The binder covered a surface of strands and adjoining loops on a bacterial AbfB domain-containing protein, where isoleucines, a valine and a tryptophan lay among charged side chains. All structures and binding outcomes described here were computed, not measured.

Target sequence: MYISFQSFNFTELFIRHANFVGELTSVVSDLDKNDASFKIERGLGDTKLVSFRSLNFNSYYLRHQNFEIKLHENVGERFGGHEPDNQFLADATFIWRPGNADSTASSFESLNFPGRYIRHRNLHLYLESGDDDLFRKDSTFRIVPGFAQPTSPIIG

Starting binder: EEEEEEEEDDEFVFNLFKNMFGGKDLDDEELKKTSKKILREYKKKNGELDIENLFFFIKKYLKK

In silico complex, binder last:
């Protein structure tokens, strides 16, 4: 099942990728729906945690890089693990926490930068820490059924 | 093989619970028992583990 991430404080906006950059936008077109749909997988860097795989770039995962959220390919997956990129695997792995602003929602803490969370700021996504109400709200998301799902063969 | 898959799923679900509820002064053994029970109930209804469906199942289960 694919899901989408609704912003806690901008409830009309959702996490999506755009040109391989993490953004918070409205979801209107079929492209928007695909860009905003992710599969929750066991963490690439720790199988007890989680990673987020893109619906429409199926070997690509959300990851932090220079404290920005990007959508990048797990190239080790394509080459059967011949050259694993341990930095990428860790960068793409998050701890699924109760929402910093609301414990019925969710926040996502970095595996390799403890205390830093996925958060929106100026409609882009970053990996940041904070201790004020704005940060708590900006780092809180609601998981909803995805705007898009993979096409399944009807025949069988 | 079946026992090994169940242990891996049990450990994942336990860690998910611990990460989501670890700040509530819950005992690890109680979390393990509860998470194992919930995963068993989930699998009776849904079969294979789907992390997103499990998450929604857990939230519904804890509303009681």
């Amino acid at each position: 099942m694919y899901i989408s991430f609704q912003s806690f404080n901008f409830t009309e906006l959702f996490i999506r990728h755009a040109n391989f950059v993490g953004e918070l936008t409205s979801v209107v077109s079929d492209l928007d729906k695909n860009d905003a749909s992710f599969k929750i997988e066991r963490g690439l860097g720790d199988t007890k945690l989680v990673s987020f795989r893109s619906l429409n770039f199926n070997s690509y995962y959300l990851r932090h890089q220079n404290f920005e959220i990007k959508l990048h390919e797990n190239v080790g997956e394509r080459f059967g693990g011949h050259e694993p990129d341990n930095q990428f695997l860790a960068d793409a792995t998050f701890i699924w926490r109760p929402g910093n602003a609301d414990s019925t929602a969710s926040s996502f803490e970095s595996l390799n930068f403890p205390g830093r969370y996925i958060r929106h700021r100026n409609l882009h996504l970053y990996l940041e820490s904070g201790d004020d109400d704005l940060f708590r709200k900006d780092s809180t998301f609601r998981i909803v059924p995805g705007f898009a799902q993979p096409t399944s063969p009807i025949i069988g | 093989e079946e026992e090994e898959e169940e242990e891996e799923d049990d450990e994942f679900v336990f860690n998910l619970f611990k990460n989501m509820f670890g700040g509530k002064d819950l005992d690890d053994e109680e979390l393990k028992k509860t998470s194992k029970k919930i995963l068993r109930e989930y699998k009776k209804k849904n079969g294979e583990l789907d992390i997103e469906n499990l998450f929604f199942f857990i939230k519904k289960y804890l509303k009681k």

The 64-residue minibinder made contact mainly through its first and third helices. The first lay against target Arg42, Lys48, Val50 and Ile95 through Pro98, while the third reached target Met1, Ile3, Lys39 through Glu41, Trp96 and Ile143. This design served as the first lead.

## Candidate 1

With p.Phe12Tyr, p.Leu16Arg, p.Ile51Met and p.Glu52Asp, the binder was predicted to rank far below the current lead. Binder Phe12 and Leu16 had covered target Val50 and Trp96, and Ile51 and Glu52 had met target Ile40. No reliable pose emerged, so no single replacement could be blamed.

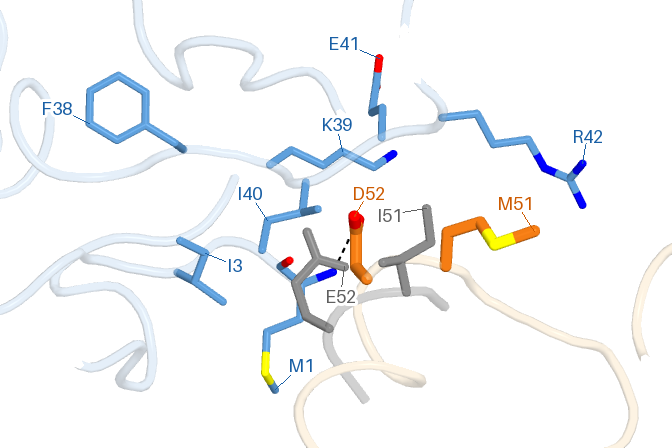
Replacements p.Glu52Asp and p.Ile51Met by target Lys39, Ile40 and Glu41, with old side chains gray, new ones orange and target residues blue. The close-ups each come from a single predicted structure, whose polar contacts are dashed; some don't hold up in repeat predictions, and the text doesn't count them.

## Candidate 2

With p.Glu52Gln, the modelled binder held the target about as firmly. This third-helix residue lost its salt bridge to target Lys39, kept its hydrogen bond to the target backbone at Ile40 and added one at Met1. Its charge appeared dispensable, and the lead was unchanged.

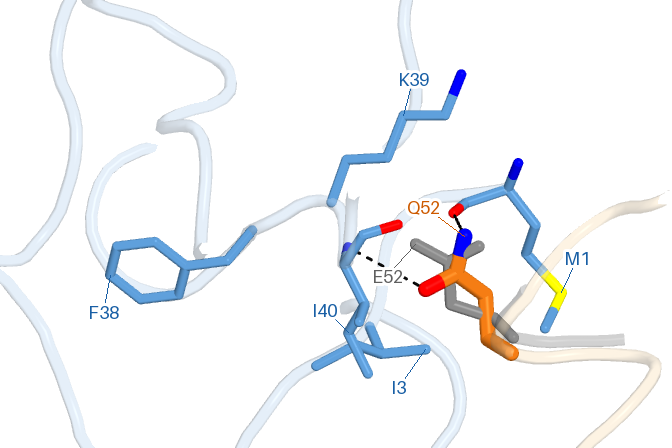
Replacement p.Glu52Gln by target Met1, Lys39 and Ile40.

## Candidate 3

Together, p.Glu8Gln, p.Phe12Asn, p.Asn15Ser and p.Phe55Leu were predicted to strongly disfavor complex formation. The binder lost aromatic rings that had covered target Val50, Trp96 and Ile143. That may have mattered, but the candidate could not be placed with confidence and was dropped.

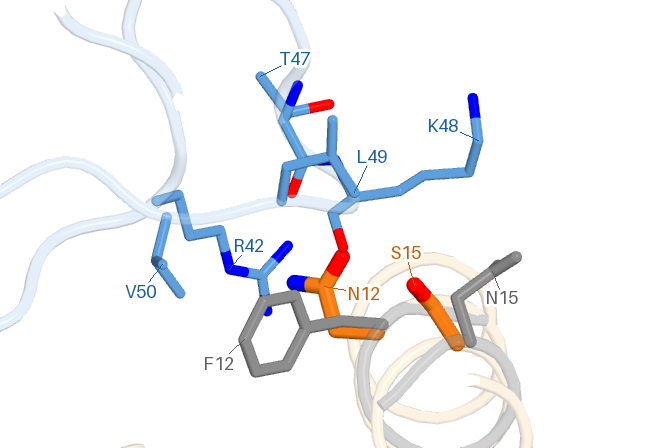
Replacements p.Phe12Asn and p.Asn15Ser, laid onto the earlier pose by target Arg42, Lys48 and Val50.

## Candidate 4

With p.Met20Asn, the binder ranked above the current lead in predicted binding. The first-helix methionine had rested on target Trp96, Arg97 and Pro98. Asparagine gave up the proline contact but hydrogen-bonded to the backbone of target Trp96. That bond plausibly outweighed the packing lost by binder Phe55 and Phe56 on target Ile143 and Met1. The replacement was carried forward.

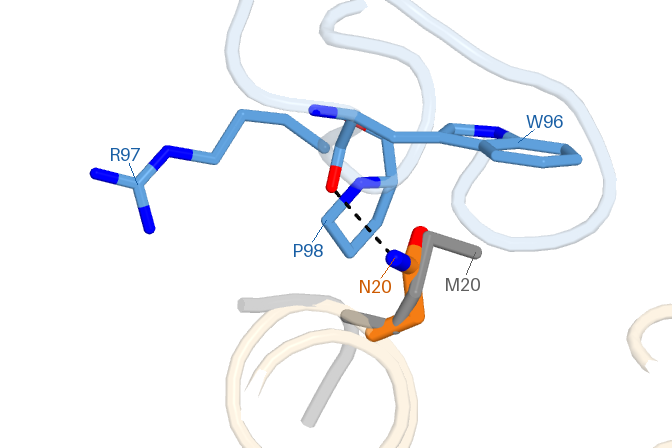
Replacement p.Met20Asn by target Trp96, Arg97 and Pro98.

## Candidate 5

With p.Asn15Ser, the binder was predicted to hold the target more firmly. Asparagine in the first helix had simply leaned on target Lys48. Serine kept that contact and hydrogen-bonded to the lysine's backbone, perhaps because its short side chain placed a hydroxyl at a suitable distance. This candidate became the current lead.

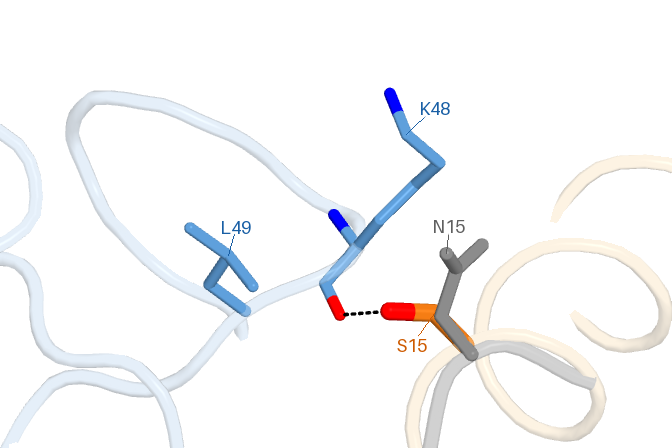
Replacement p.Asn15Ser by target Lys48 and Leu49.

## Candidate 6

In combination, p.Glu11Asn, p.Phe12Leu, p.Leu16Gly and p.Glu52Gly were computed to strongly disfavor complex formation. Binder Leu12 retained target Arg42 but not Lys48 or Val50, and binder Asn11 only grazed target Lys48. The glycines scarcely reached target Trp96, Met1 and Ile3, and may also have loosened their helices. The pose shifted, binder Ser15 lost its hydrogen bond, and the set was discarded.

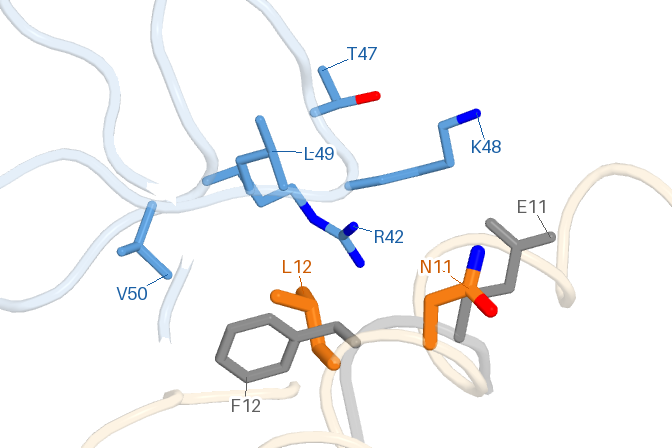
Replacements p.Phe12Leu and p.Glu11Asn by target Arg42, Lys48 and Val50, with the old binder laid onto the new pose.

## Candidate 7

With p.Phe12Tyr, the binder fell far below the current lead in predicted binding. The first-helix phenylalanine had nestled against target Arg42, Lys48 and Val50. Tyrosine exchanged target Val50 for Thr47 and hydrogen-bonded to the target backbone at Leu49, while contacts elsewhere were both gained and lost. Accommodating the hydroxyl probably drew the ring off its nonpolar seat, at a cost the new bond did not repay. Phenylalanine stayed.

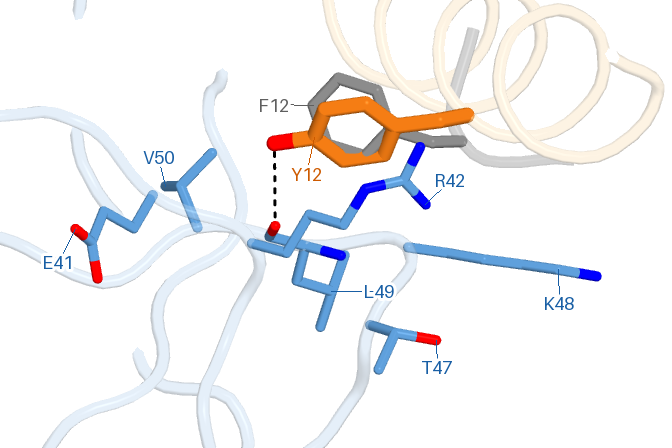
Replacement p.Phe12Tyr among target Arg42, Thr47, Lys48, Leu49 and Val50.

## Candidate 8

With p.Asp9Glu, p.Ile51Val, p.Glu52Ile and p.Asn53Met, the modelled binder held the target more firmly. In the lead, binder Glu52 had touched only target Met1 and Ile3, whereas isoleucine reached a hydrophobic patch of target Ile3, Ile40, Trp96 and Ile143. Binder Val51 stayed on target Ile40, Glu41 and Trp96 but left Arg42, and binder Met53 made no lasting contact. Salt bridging to target Arg42 passed from binder position 9 to Glu5 and Glu8. All four replacements were carried forward, although this comparison could not divide the credit.

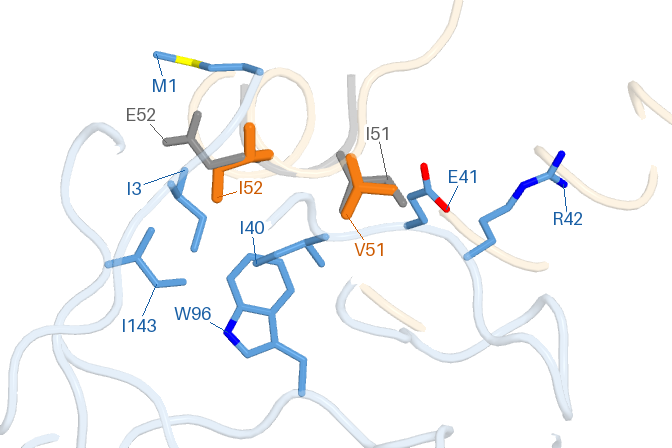
Replacements p.Ile51Val and p.Glu52Ile by target Ile3, Ile40, Trp96 and Ile143.

## Candidate 9

The replacement p.Glu8Met was predicted to leave complex formation essentially unaffected. This first-helix position traded a salt bridge with target Arg42 for packing against target Thr47, apparently an even exchange. The current lead stood.

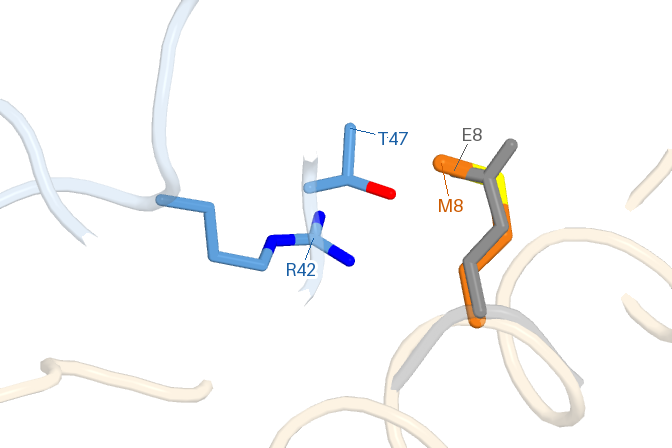
Replacement p.Glu8Met by target Arg42 and Thr47.

## Candidate 10

With p.Glu8Leu, the binder was expected to rank alongside the current lead. Leucine only brushed target Arg42 and Thr47, so the salt bridge seemed expendable even with little in its place. Glutamate was retained.

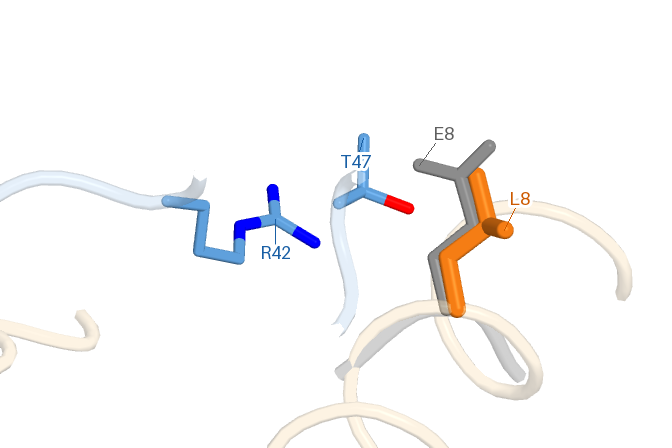
Replacement p.Glu8Leu by target Arg42 and Thr47.

## Candidate 11

With p.Lys63Ser, the binder was computed to hold the target about as firmly. Neither side chain, near the end of the third helix, made persistent contact with the target. The replacement was not kept.

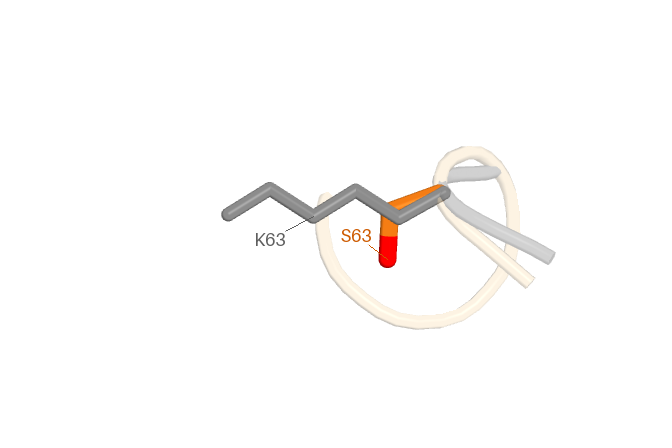
Replacement p.Lys63Ser, with no target residue near enough to draw.

## Candidate 12

The reversion p.Ile52Glu was predicted to disfavor complex formation. Glutamate formed a salt bridge with target Lys39 and a hydrogen bond to the target backbone at Met1, and binder Asp50, Phe56 and Lys59 regained contacts. However, it left target Ile40, Trp96 and Ile143, suggesting that covering this patch was worth more than those gains. Isoleucine, now shown to contribute in its own right, stayed.

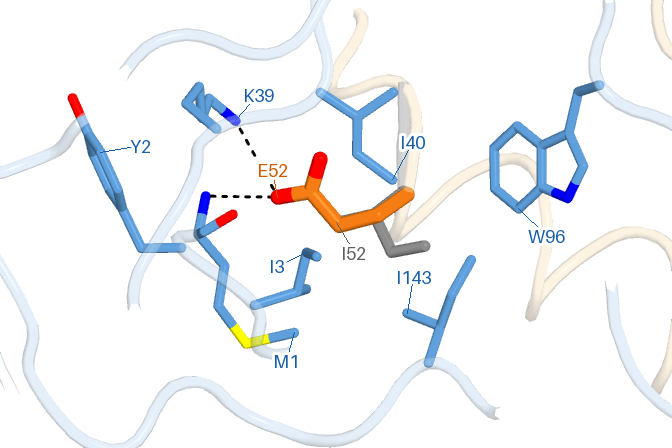
Replacement p.Ile52Glu by target Met1, Lys39, Ile40, Trp96 and Ile143.

## Candidate 13

With p.Glu5Asp, the binder ranked alongside the current lead in predicted binding. The shorter first-helix acid no longer bridged to target Arg42, possibly at little cost because exposed salt bridges compete with water. The lead was unchanged.

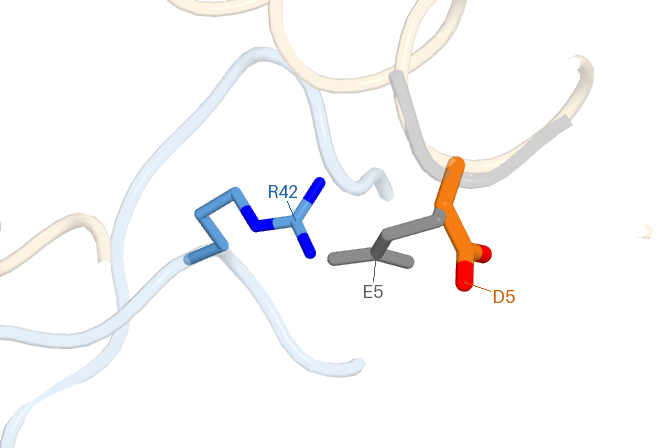
Replacement p.Glu5Asp by target Arg42.

## Candidate 14

With p.Glu9Leu, p.Glu11Met, p.Phe12Ile and p.Ser15Thr, the binder was predicted to hold the target far less firmly. These first-helix changes removed the ring on target Val50 and altered the residue hydrogen-bonded to target Lys48. Without a trustworthy pose, the cause remained uncertain. None was kept.

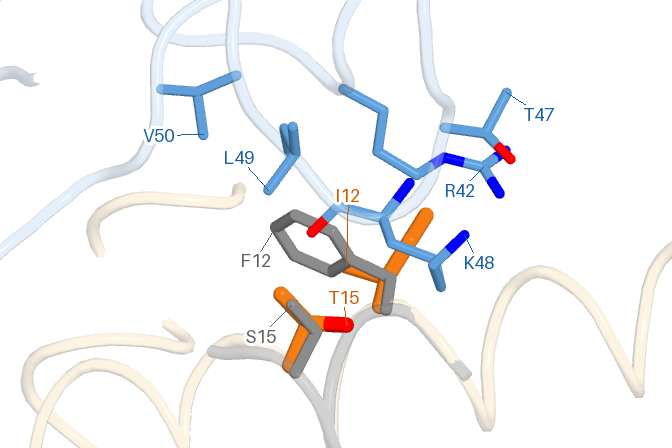
Replacements p.Phe12Ile and p.Ser15Thr, laid onto the earlier pose by target Arg42, Lys48 and Val50.

## Candidate 15

Together, p.Asn20Gln, p.Val51Leu, p.Ile52Glu and p.Phe55Ile were expected to strongly disfavor complex formation. Binder Gln20 kept the backbone hydrogen bond to target Trp96, and binder Ile55 still touched that residue, but positions 20, 51 and 52 all stopped packing against it. Since p.Ile52Glu alone had cost less, the other replacements probably added to the loss. The current lead stood.

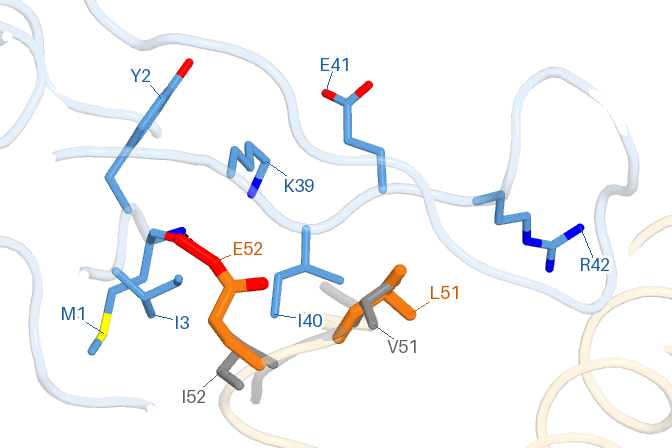
Replacements p.Ile52Glu and p.Val51Leu by target Met1, Ile3, Ile40 and Glu41.

## Candidate 16

With p.Glu11Asp, the binder was predicted to rank level with the current lead. Both first-helix acids rested against target Lys48, so the difference in length seemed unimportant. Glutamate remained.

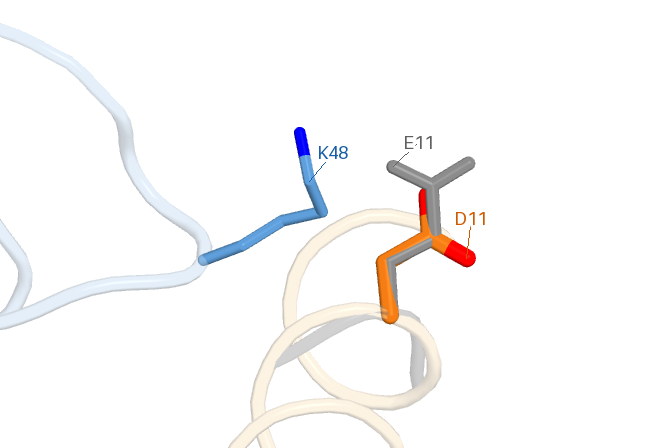
Replacement p.Glu11Asp by target Lys48.

## Candidate 17

With p.Glu9Gln, the modelled binder held the target about as firmly. Acid and amide alike only skimmed target Arg42 from the first helix, which suggested little role for this charge. The replacement was not adopted.

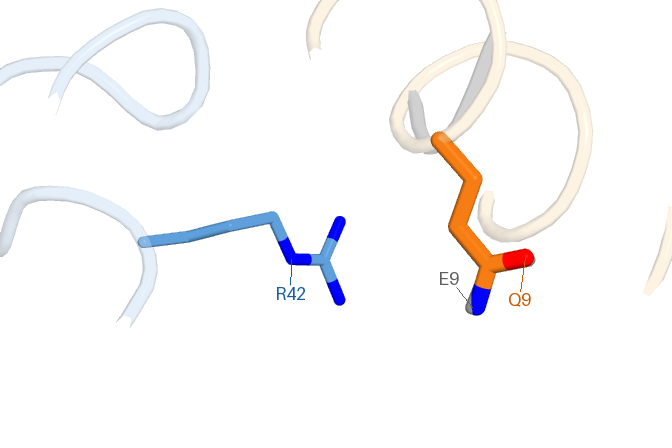
Replacement p.Glu9Gln by target Arg42.

## Final design

Candidate 8 was the best overall, with a confidently modelled interface and predicted binding far better than at the start. It carried p.Asp9Glu, p.Asn15Ser, p.Met20Asn, p.Ile51Val, p.Glu52Ile and p.Asn53Met.

Final binder: EEEEEEEEEDEFVFSLFKNNFGGKDLDDEELKKTSKKILREYKKKNGELDVIMLFFFIKKYLKK

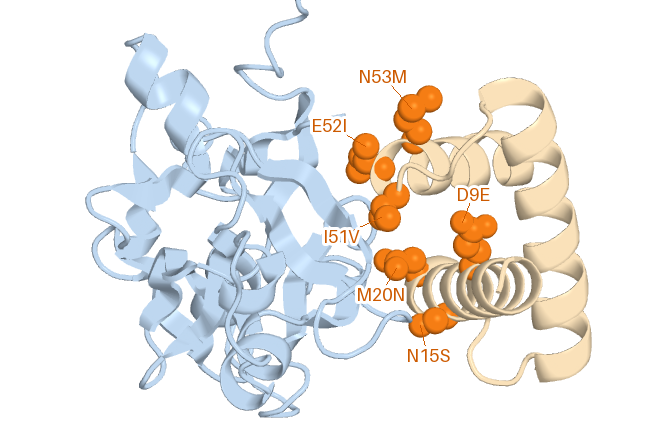
The final complex, with the target pale blue, the binder pale orange and side chains that differ from the start as orange spheres.

## What the target wanted

The predictions favored a nonpolar core: phenylalanine at binder position 12 against target Arg42, Lys48 and Val50, and isoleucine at binder position 52 against target Ile3, Ile40, Trp96 and Ile143. Binder Leu16, Val51 and Phe55 also surrounded target Trp96, although none was tested alone. Beside this core, the predictions favored short polar side chains bonded to the target backbone, with binder Ser15 reaching target Lys48 and binder Asn20 reaching target Trp96.

Binder positions 5, 8, 9, 11 and 63 tolerated the single replacements tried, and neither salt bridge to target Arg42 seemed individually necessary. The clearest things to avoid were tyrosine at binder position 12 and glutamate at 52, both of which gained polar bonds at the expense of nonpolar packing and lowered predicted binding. Every other candidate lacking binder Phe12 also fared far worse, though always with additional replacements present.